The target is a DUF2188 domain-containing protein from Bacillota: MPWTEKDYPDAMKNLEEKTRNKAIEIANSLLDDDYDEPRSIAIAITQAKEWASKIKIIQANGDHQHVVPHNGQWAILREGNERVSHVYDTKEEALKKAKEMGKNENVRVIVHKKDGKIQDNLIP

The starting design is a 72-residue helical minibinder: SEEEEDKEELINFGKDLAKIMFGDYYIRLSGLIKYFVNNFMQDYKKKSPSERKEAKEDFKEFLIELFKHILQ

The site spans a helical face of the target, including Ile26, Asp33, Arg39, Gln47 and Trp51, and a set of strands bearing His66, Leu77 and His112. Loops add Tyr35, Asp63 and Ile118. All structures and outcomes here are predictions, with no measured affinities behind them. Mutations are always in the binder, and each design is compared with the template, the best design up to that point.

The first design changes Phe36 to Asn in helix 2 of the starting binder, which has no reliable placement from which to read contacts. Predicted affinity increases, and this becomes the template. Asn36 only grazes target His112, so the benefit may come from removing a bulky ring.

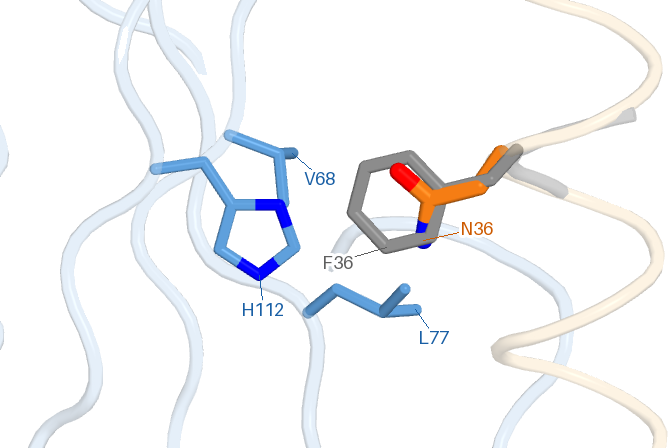
Phe36 to Asn near target Val68, Leu77 and His112, with the old side chain gray, the new one orange and target residues blue. Dashes in these pictures mark polar contacts in a single prediction; the text goes by what most predictions agree on, which may be fewer bonds.

Leu32 to Met, Leu66 to Tyr and Leu71 to Lys come together. On the target, the first leucine rests on His66, the second on His112 and Ile118, and the third on Lys54. The design falls far behind in the prediction and has no dependable binding mode. Disrupted packing is likely, though no single mutation can be blamed.

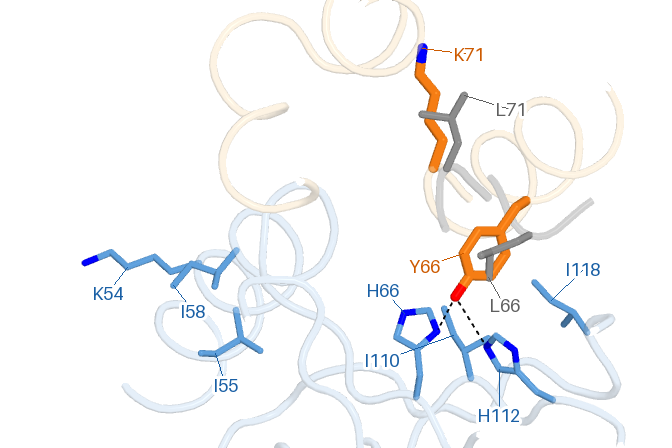
Leu66 to Tyr and Leu71 to Lys, with target Lys54, His112 and Ile118.

Glu57 to Gln alters a helix 3 residue with no lasting target contact. The predicted effect is negative, and the binder's placement becomes uncertain. The contacts do not explain why.

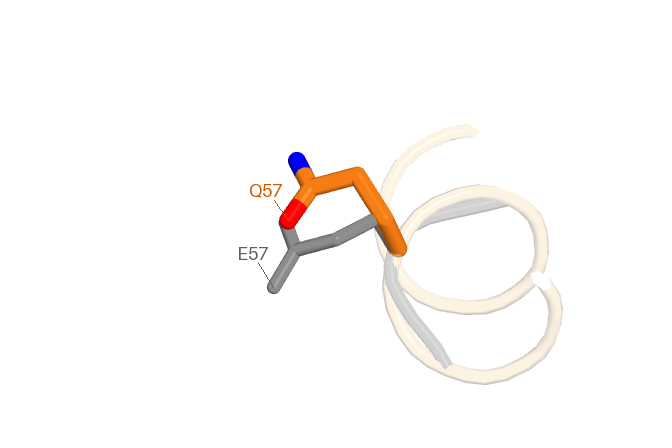
Glu57 to Gln laid onto the template's pose, with no target residue nearby.

Phe22 to Leu replaces a helix 1 ring lying against target Ile55 and Ile58. Predicted affinity decreases, and no clear pose remains. Leucine may be too small to cover this hydrophobic patch.

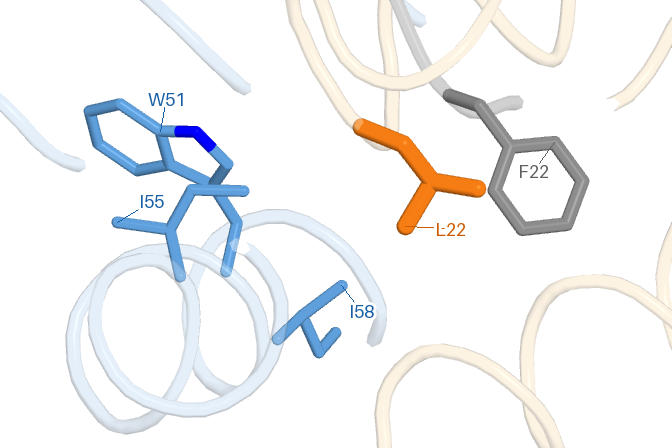
Phe22 to Leu beside target Trp51, Ile55 and Ile58.

Arg28 to Glu is paired with Leu71 to Ala. The arginine forms a salt bridge with target Asp63 and a backbone hydrogen bond with Gly80, while the leucine touches target Lys54. The pair is far inferior by the score and cannot be placed reliably. Repulsion from Asp63 and lost leucine packing could both contribute.

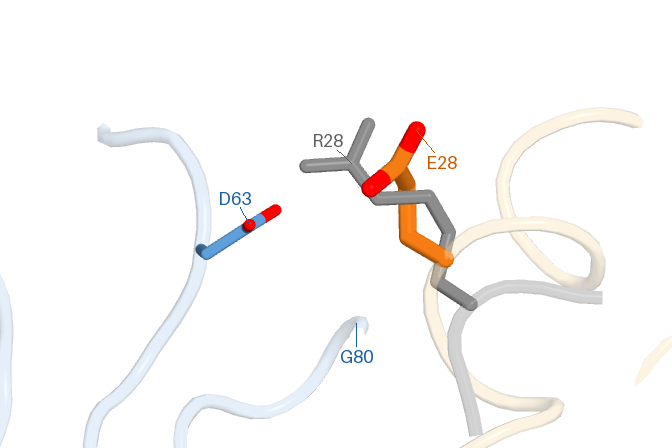
Arg28 to Glu with target Asp63 and Gly80.

Phe62 to Ser removes a helix 3 ring that covers target Gly116, Lys117 and Ile118. Predicted affinity is about unchanged, and the template stays. Serine merely brushes Gly116, but new contacts from binder Tyr25 to target Asp63 and binder Leu32 to target Leu77 may compensate.

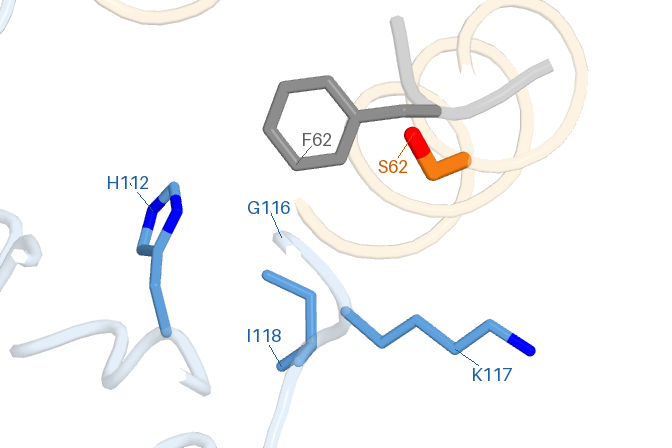
Phe62 to Ser beside target Gly116, Lys117 and Ile118.

Next come Met21 to Ile and Asp24 to Asn. The methionine's backbone bonds to target Trp51, and the aspartate pairs with target Lys18. The prediction is level, so neither is kept. Ile21 retains the bond and adds packing on target Ile26, perhaps offsetting the lost salt bridge.

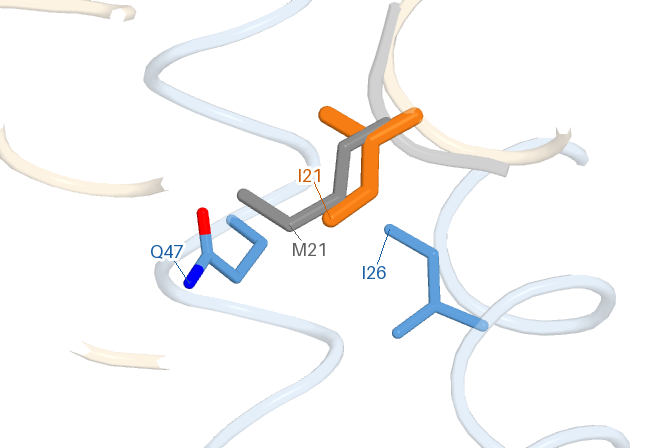
Met21 to Ile near target Ile26 and Gln47, with the old binder laid onto the new pose.

Ile70 to Leu reshapes a helix 3 residue that nestles against target His66, Glu79 and Ile110 and bonds through its backbone to Arg108. The mutation is expected to hurt, and the pose becomes doubtful. Since the two side chains are isomers, shape probably matters here.

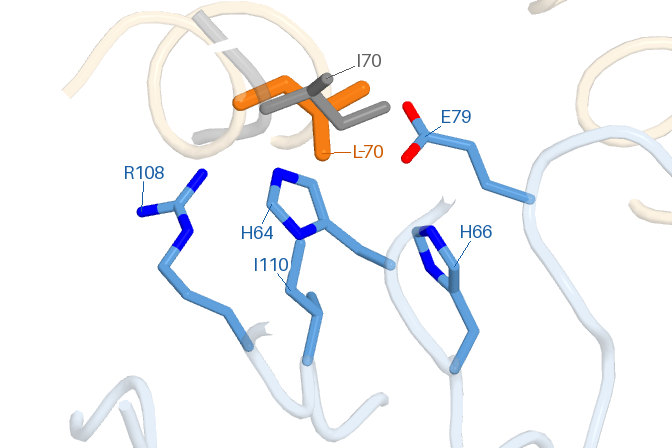
Ile70 to Leu among target His66, Glu79, Arg108 and Ile110.

Asp16 to Lys, Glu57 to Gln and Glu61 to Asp change three acidic residues, none with a steady target partner. Predicted affinity increases greatly, and all three enter the template. Lys16 forms a salt bridge with target Asp33, Asp61 forms one with target Arg39, and both Gln57 and Asp61 hydrogen-bond to target Tyr35. This polar network plausibly anchors helices 1 and 3. The credit belongs to the set, especially as Gln57 alone is unfavorable.

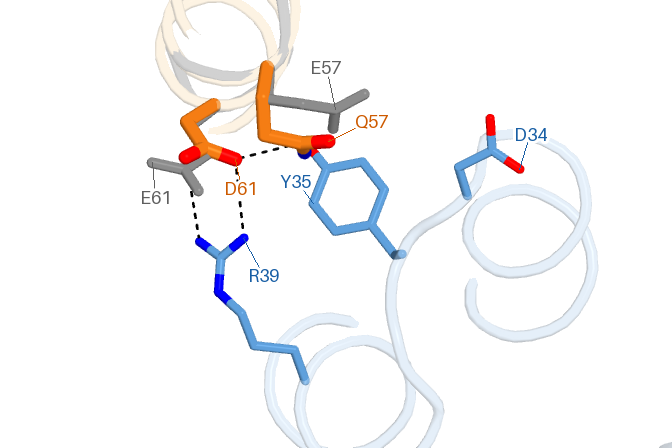
Glu61 to Asp and Glu57 to Gln near target Asp34, Tyr35 and Arg39, with the old binder laid onto the new pose.

Leu32 to Tyr enlarges a helix 2 side chain seated on target His66 and Leu77. The predicted effect is strongly negative. Tyrosine keeps that packing and hydrogen-bonds to target His66 and His112, but binder Asn39, Leu66 and Ile70 each lose contacts. The ring seems to gain its bonds by displacing its neighbors.

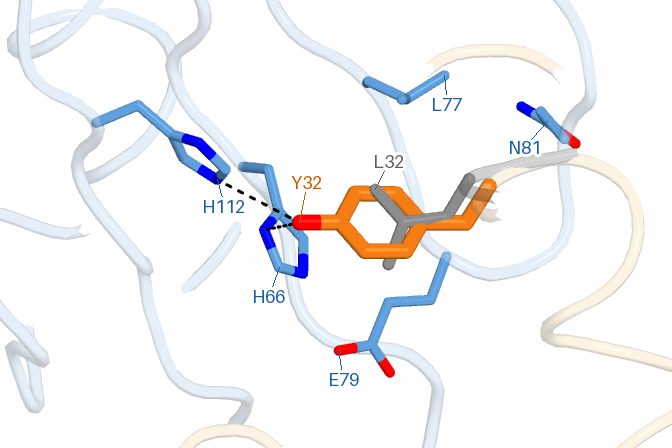
Leu32 to Tyr with target His66, Leu77 and His112.

His69 to Gln changes a residue that leans on target Ile118 and bonds through its backbone to Asn121. The design ties in the prediction and is set aside. Glutamine preserves both contacts, and its added hydrogen bond to Asn121 apparently brings little.

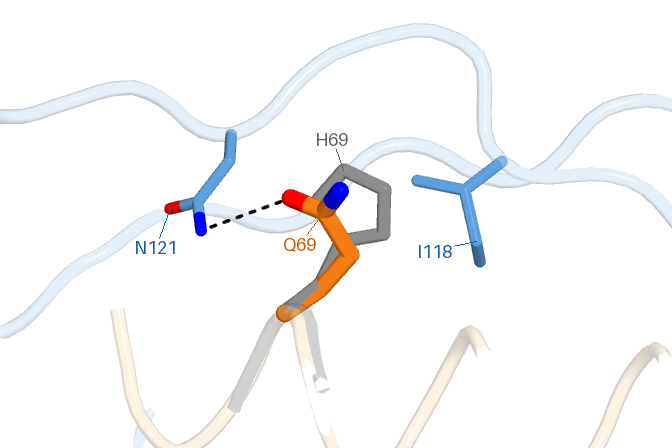
His69 to Gln beside target Ile118 and Asn121.

Another design combines Met21 to Phe, binder Tyr35 to Ile and Leu71 to Asp. On the target, the methionine touches Gln47 and Trp51, and the leucine Glu50 and Trp51. The tyrosine lies across Val68, Leu77 and Val84, bonding to His70 and the Pro69 backbone. Predicted affinity decreases sharply, leaving no trustworthy pose. Losing the tyrosine's ring and hydroxyl is a plausible cause, as is putting an acid near target Glu50.

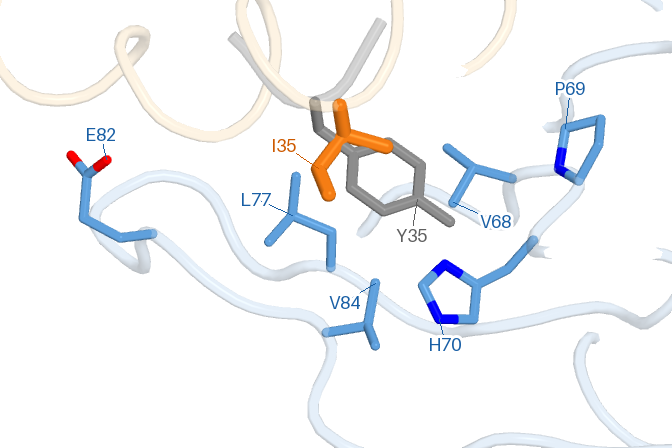
Binder Tyr35 to Ile with target Val68, Pro69, His70, Leu77 and Val84.

Ser30 to Val and Glu65 to Asp affect residues that just skim target Glu82 and Ile118, respectively. The predicted effect is neutral, and the template stands. Val30 has no steady partner and Asp65 still skims Ile118, suggesting that both positions are peripheral.

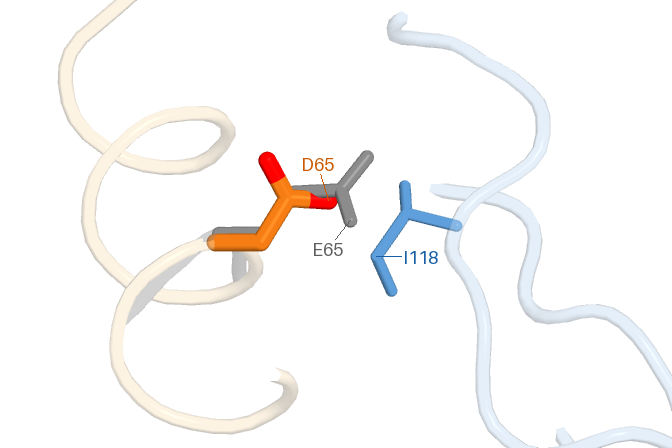
Glu65 to Asp near target Ile118.

Ile20 to Lys, Met21 to Phe and Ser30 to Lys follow. The isoleucine sits on target Glu25 and Ile26, its backbone bonded to Lys22. The methionine meets target Gln47 and Trp51, and the serine grazes Glu82. This design is inferior by the score. Lys20 trades target Ile26 for Ser29, Phe21 reaches Ile26 but loses the Trp51 bond, and Lys30 finds no partner. A poorer seat for helix 1 may be responsible.

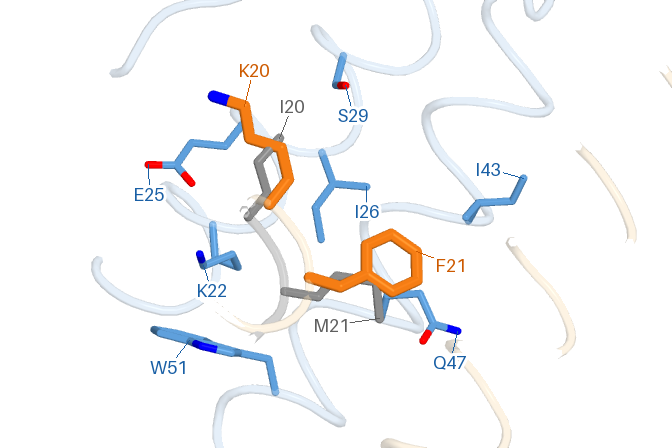
Ile20 to Lys and Met21 to Phe, with target Glu25, Ile26, Ser29, Gln47 and Trp51.

Arg28 to Phe replaces only the arginine that engages target Asp63 and Gly80. It is expected to hurt badly. Phenylalanine keeps the Gly80 backbone bond and packing but cannot pair with Asp63, which points to the positive charge as the important feature.

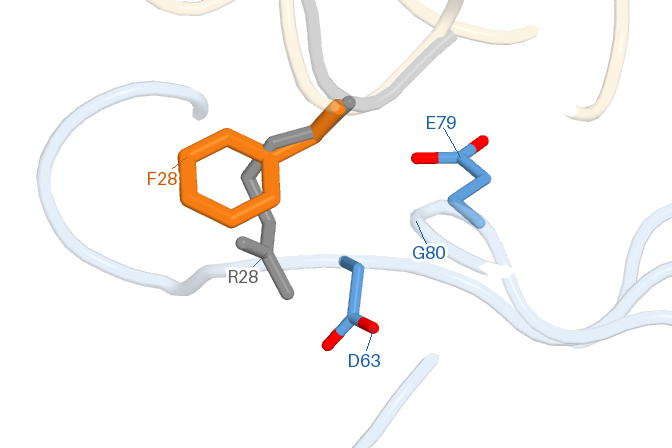
Arg28 to Phe with target Asp63, Glu79 and Gly80.

Lys68 to Phe swaps a helix 3 residue in faint contact with target Gln47 and Glu50. It comes out ahead in the prediction and joins the template. The ring lies against target Thr46, Gln47 and Glu50, probably burying their carbon atoms better than a flexible lysine can.

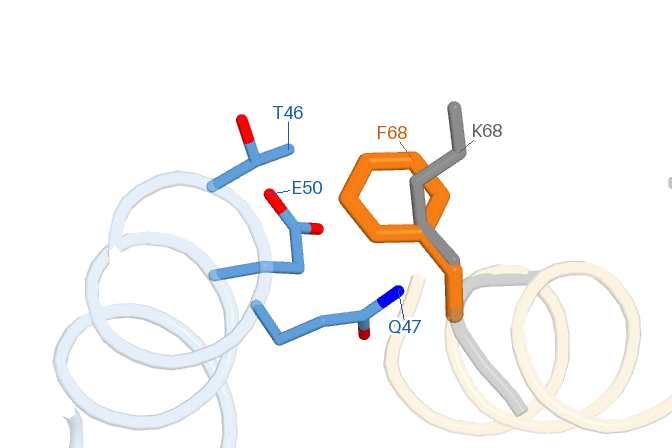
Lys68 to Phe beside target Thr46, Gln47 and Glu50.

Ile20 to Gln and Leu32 to Asn accompany Gln72 to Met. On the target, the isoleucine covers Glu25 and Ile26, the leucine covers His66 and Leu77, and the terminal glutamine's side chain reaches Glu50 and Asn121. Predicted affinity decreases. Gln20 bonds to target Ser29 but leaves Ile26, Asn32 makes only glancing contacts, and Met72 keeps just its backbone bonds. Lost hydrophobic packing is a likely cost.

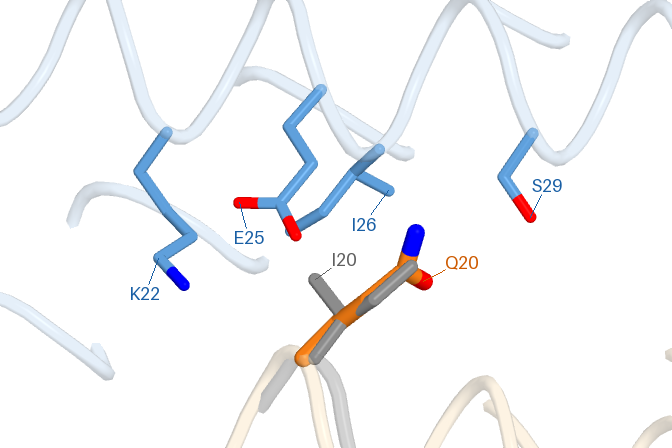
Ile20 to Gln with target Lys22, Glu25, Ile26 and Ser29.

Ile20 to Val, Gln57 to Arg and Phe68 to Met alter residues facing target Glu25 and Ile26, target Tyr35, and the Thr46 patch, respectively. The combination comes out behind in the prediction. Val20 keeps its partners and Arg57 gains a salt bridge to target Asp33, but binder Lys16 loses its own, and Met68 misses Thr46. Competition for Asp33 or thinner packing could explain the result.

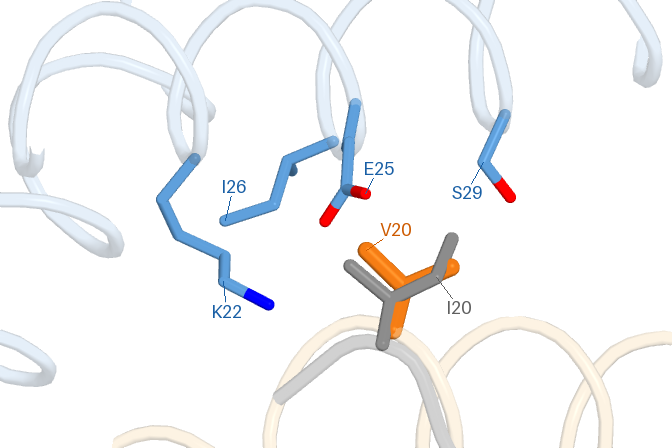
Ile20 to Val with target Lys22, Glu25, Ile26 and Ser29.

Phe62 to Ser and His69 to Gln return together. The phenylalanine covers target Gly116 through Ile118, and the histidine contacts target Ile118 and Asn121. The predicted effect is positive, and both are kept. Ser62 now hydrogen-bonds to target Lys117, while Gln69 maintains the Ile118 packing and Asn121 bonds. Each is neutral alone on an earlier template, so the gain may depend on their pairing or on the mutations adopted since.

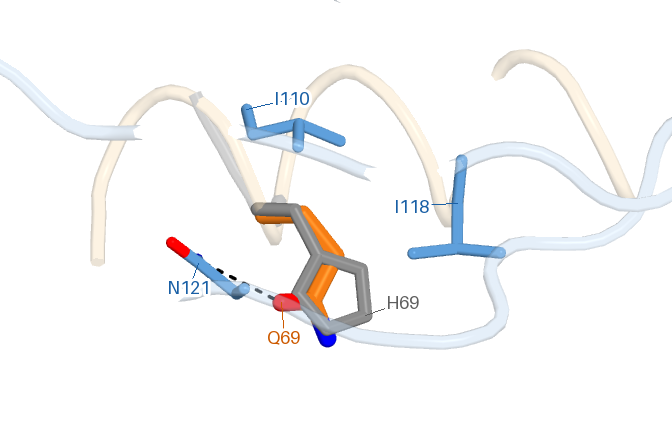
His69 to Gln with target Ile110, Ile118 and Asn121.

This last design is the best overall, far ahead of the start in the prediction and with a confidently modelled interface. It carries Lys16, Asn36, Gln57, Asp61, Ser62, Phe68 and Gln69: SEEEEDKEELINFGKKLAKIMFGDYYIRLSGLIKYNVNNFMQDYKKKSPSERKEAKQDFKDSLIELFFQILQ

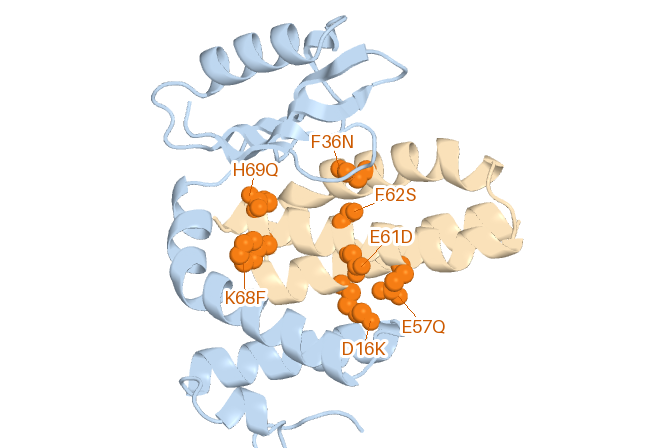
The final complex, with the target pale blue, the binder pale orange and side chains that differ from the start as orange spheres.

The predictions favor a binder that holds both the target's strands and its helical face. Toward the strands and nearby loops, they favor a positive Arg28 opposite target Asp63, a tyrosine at binder position 35 that both packs and hydrogen-bonds, and closely fitting aliphatic side chains at Leu32, Ile70 and probably Leu66. Polar Ser62 and Gln69 are favored as a pair. Toward the helical face, they favor an aromatic ring at 68 and, on the evidence of combined mutations, hydrophobic Ile20 and Leu71, along with Lys16, Gln57 and Asp61 to complement target Asp33, Tyr35 and Arg39.

The predictions argue against removing the positive charge at 28, enlarging Leu32, altering the branching of Ile70 and, at least on an early template, shrinking Phe22. They also warn against trading a snug hydrophobic fit for extra hydrogen bonds, or adding a contact that costs another binder residue its own.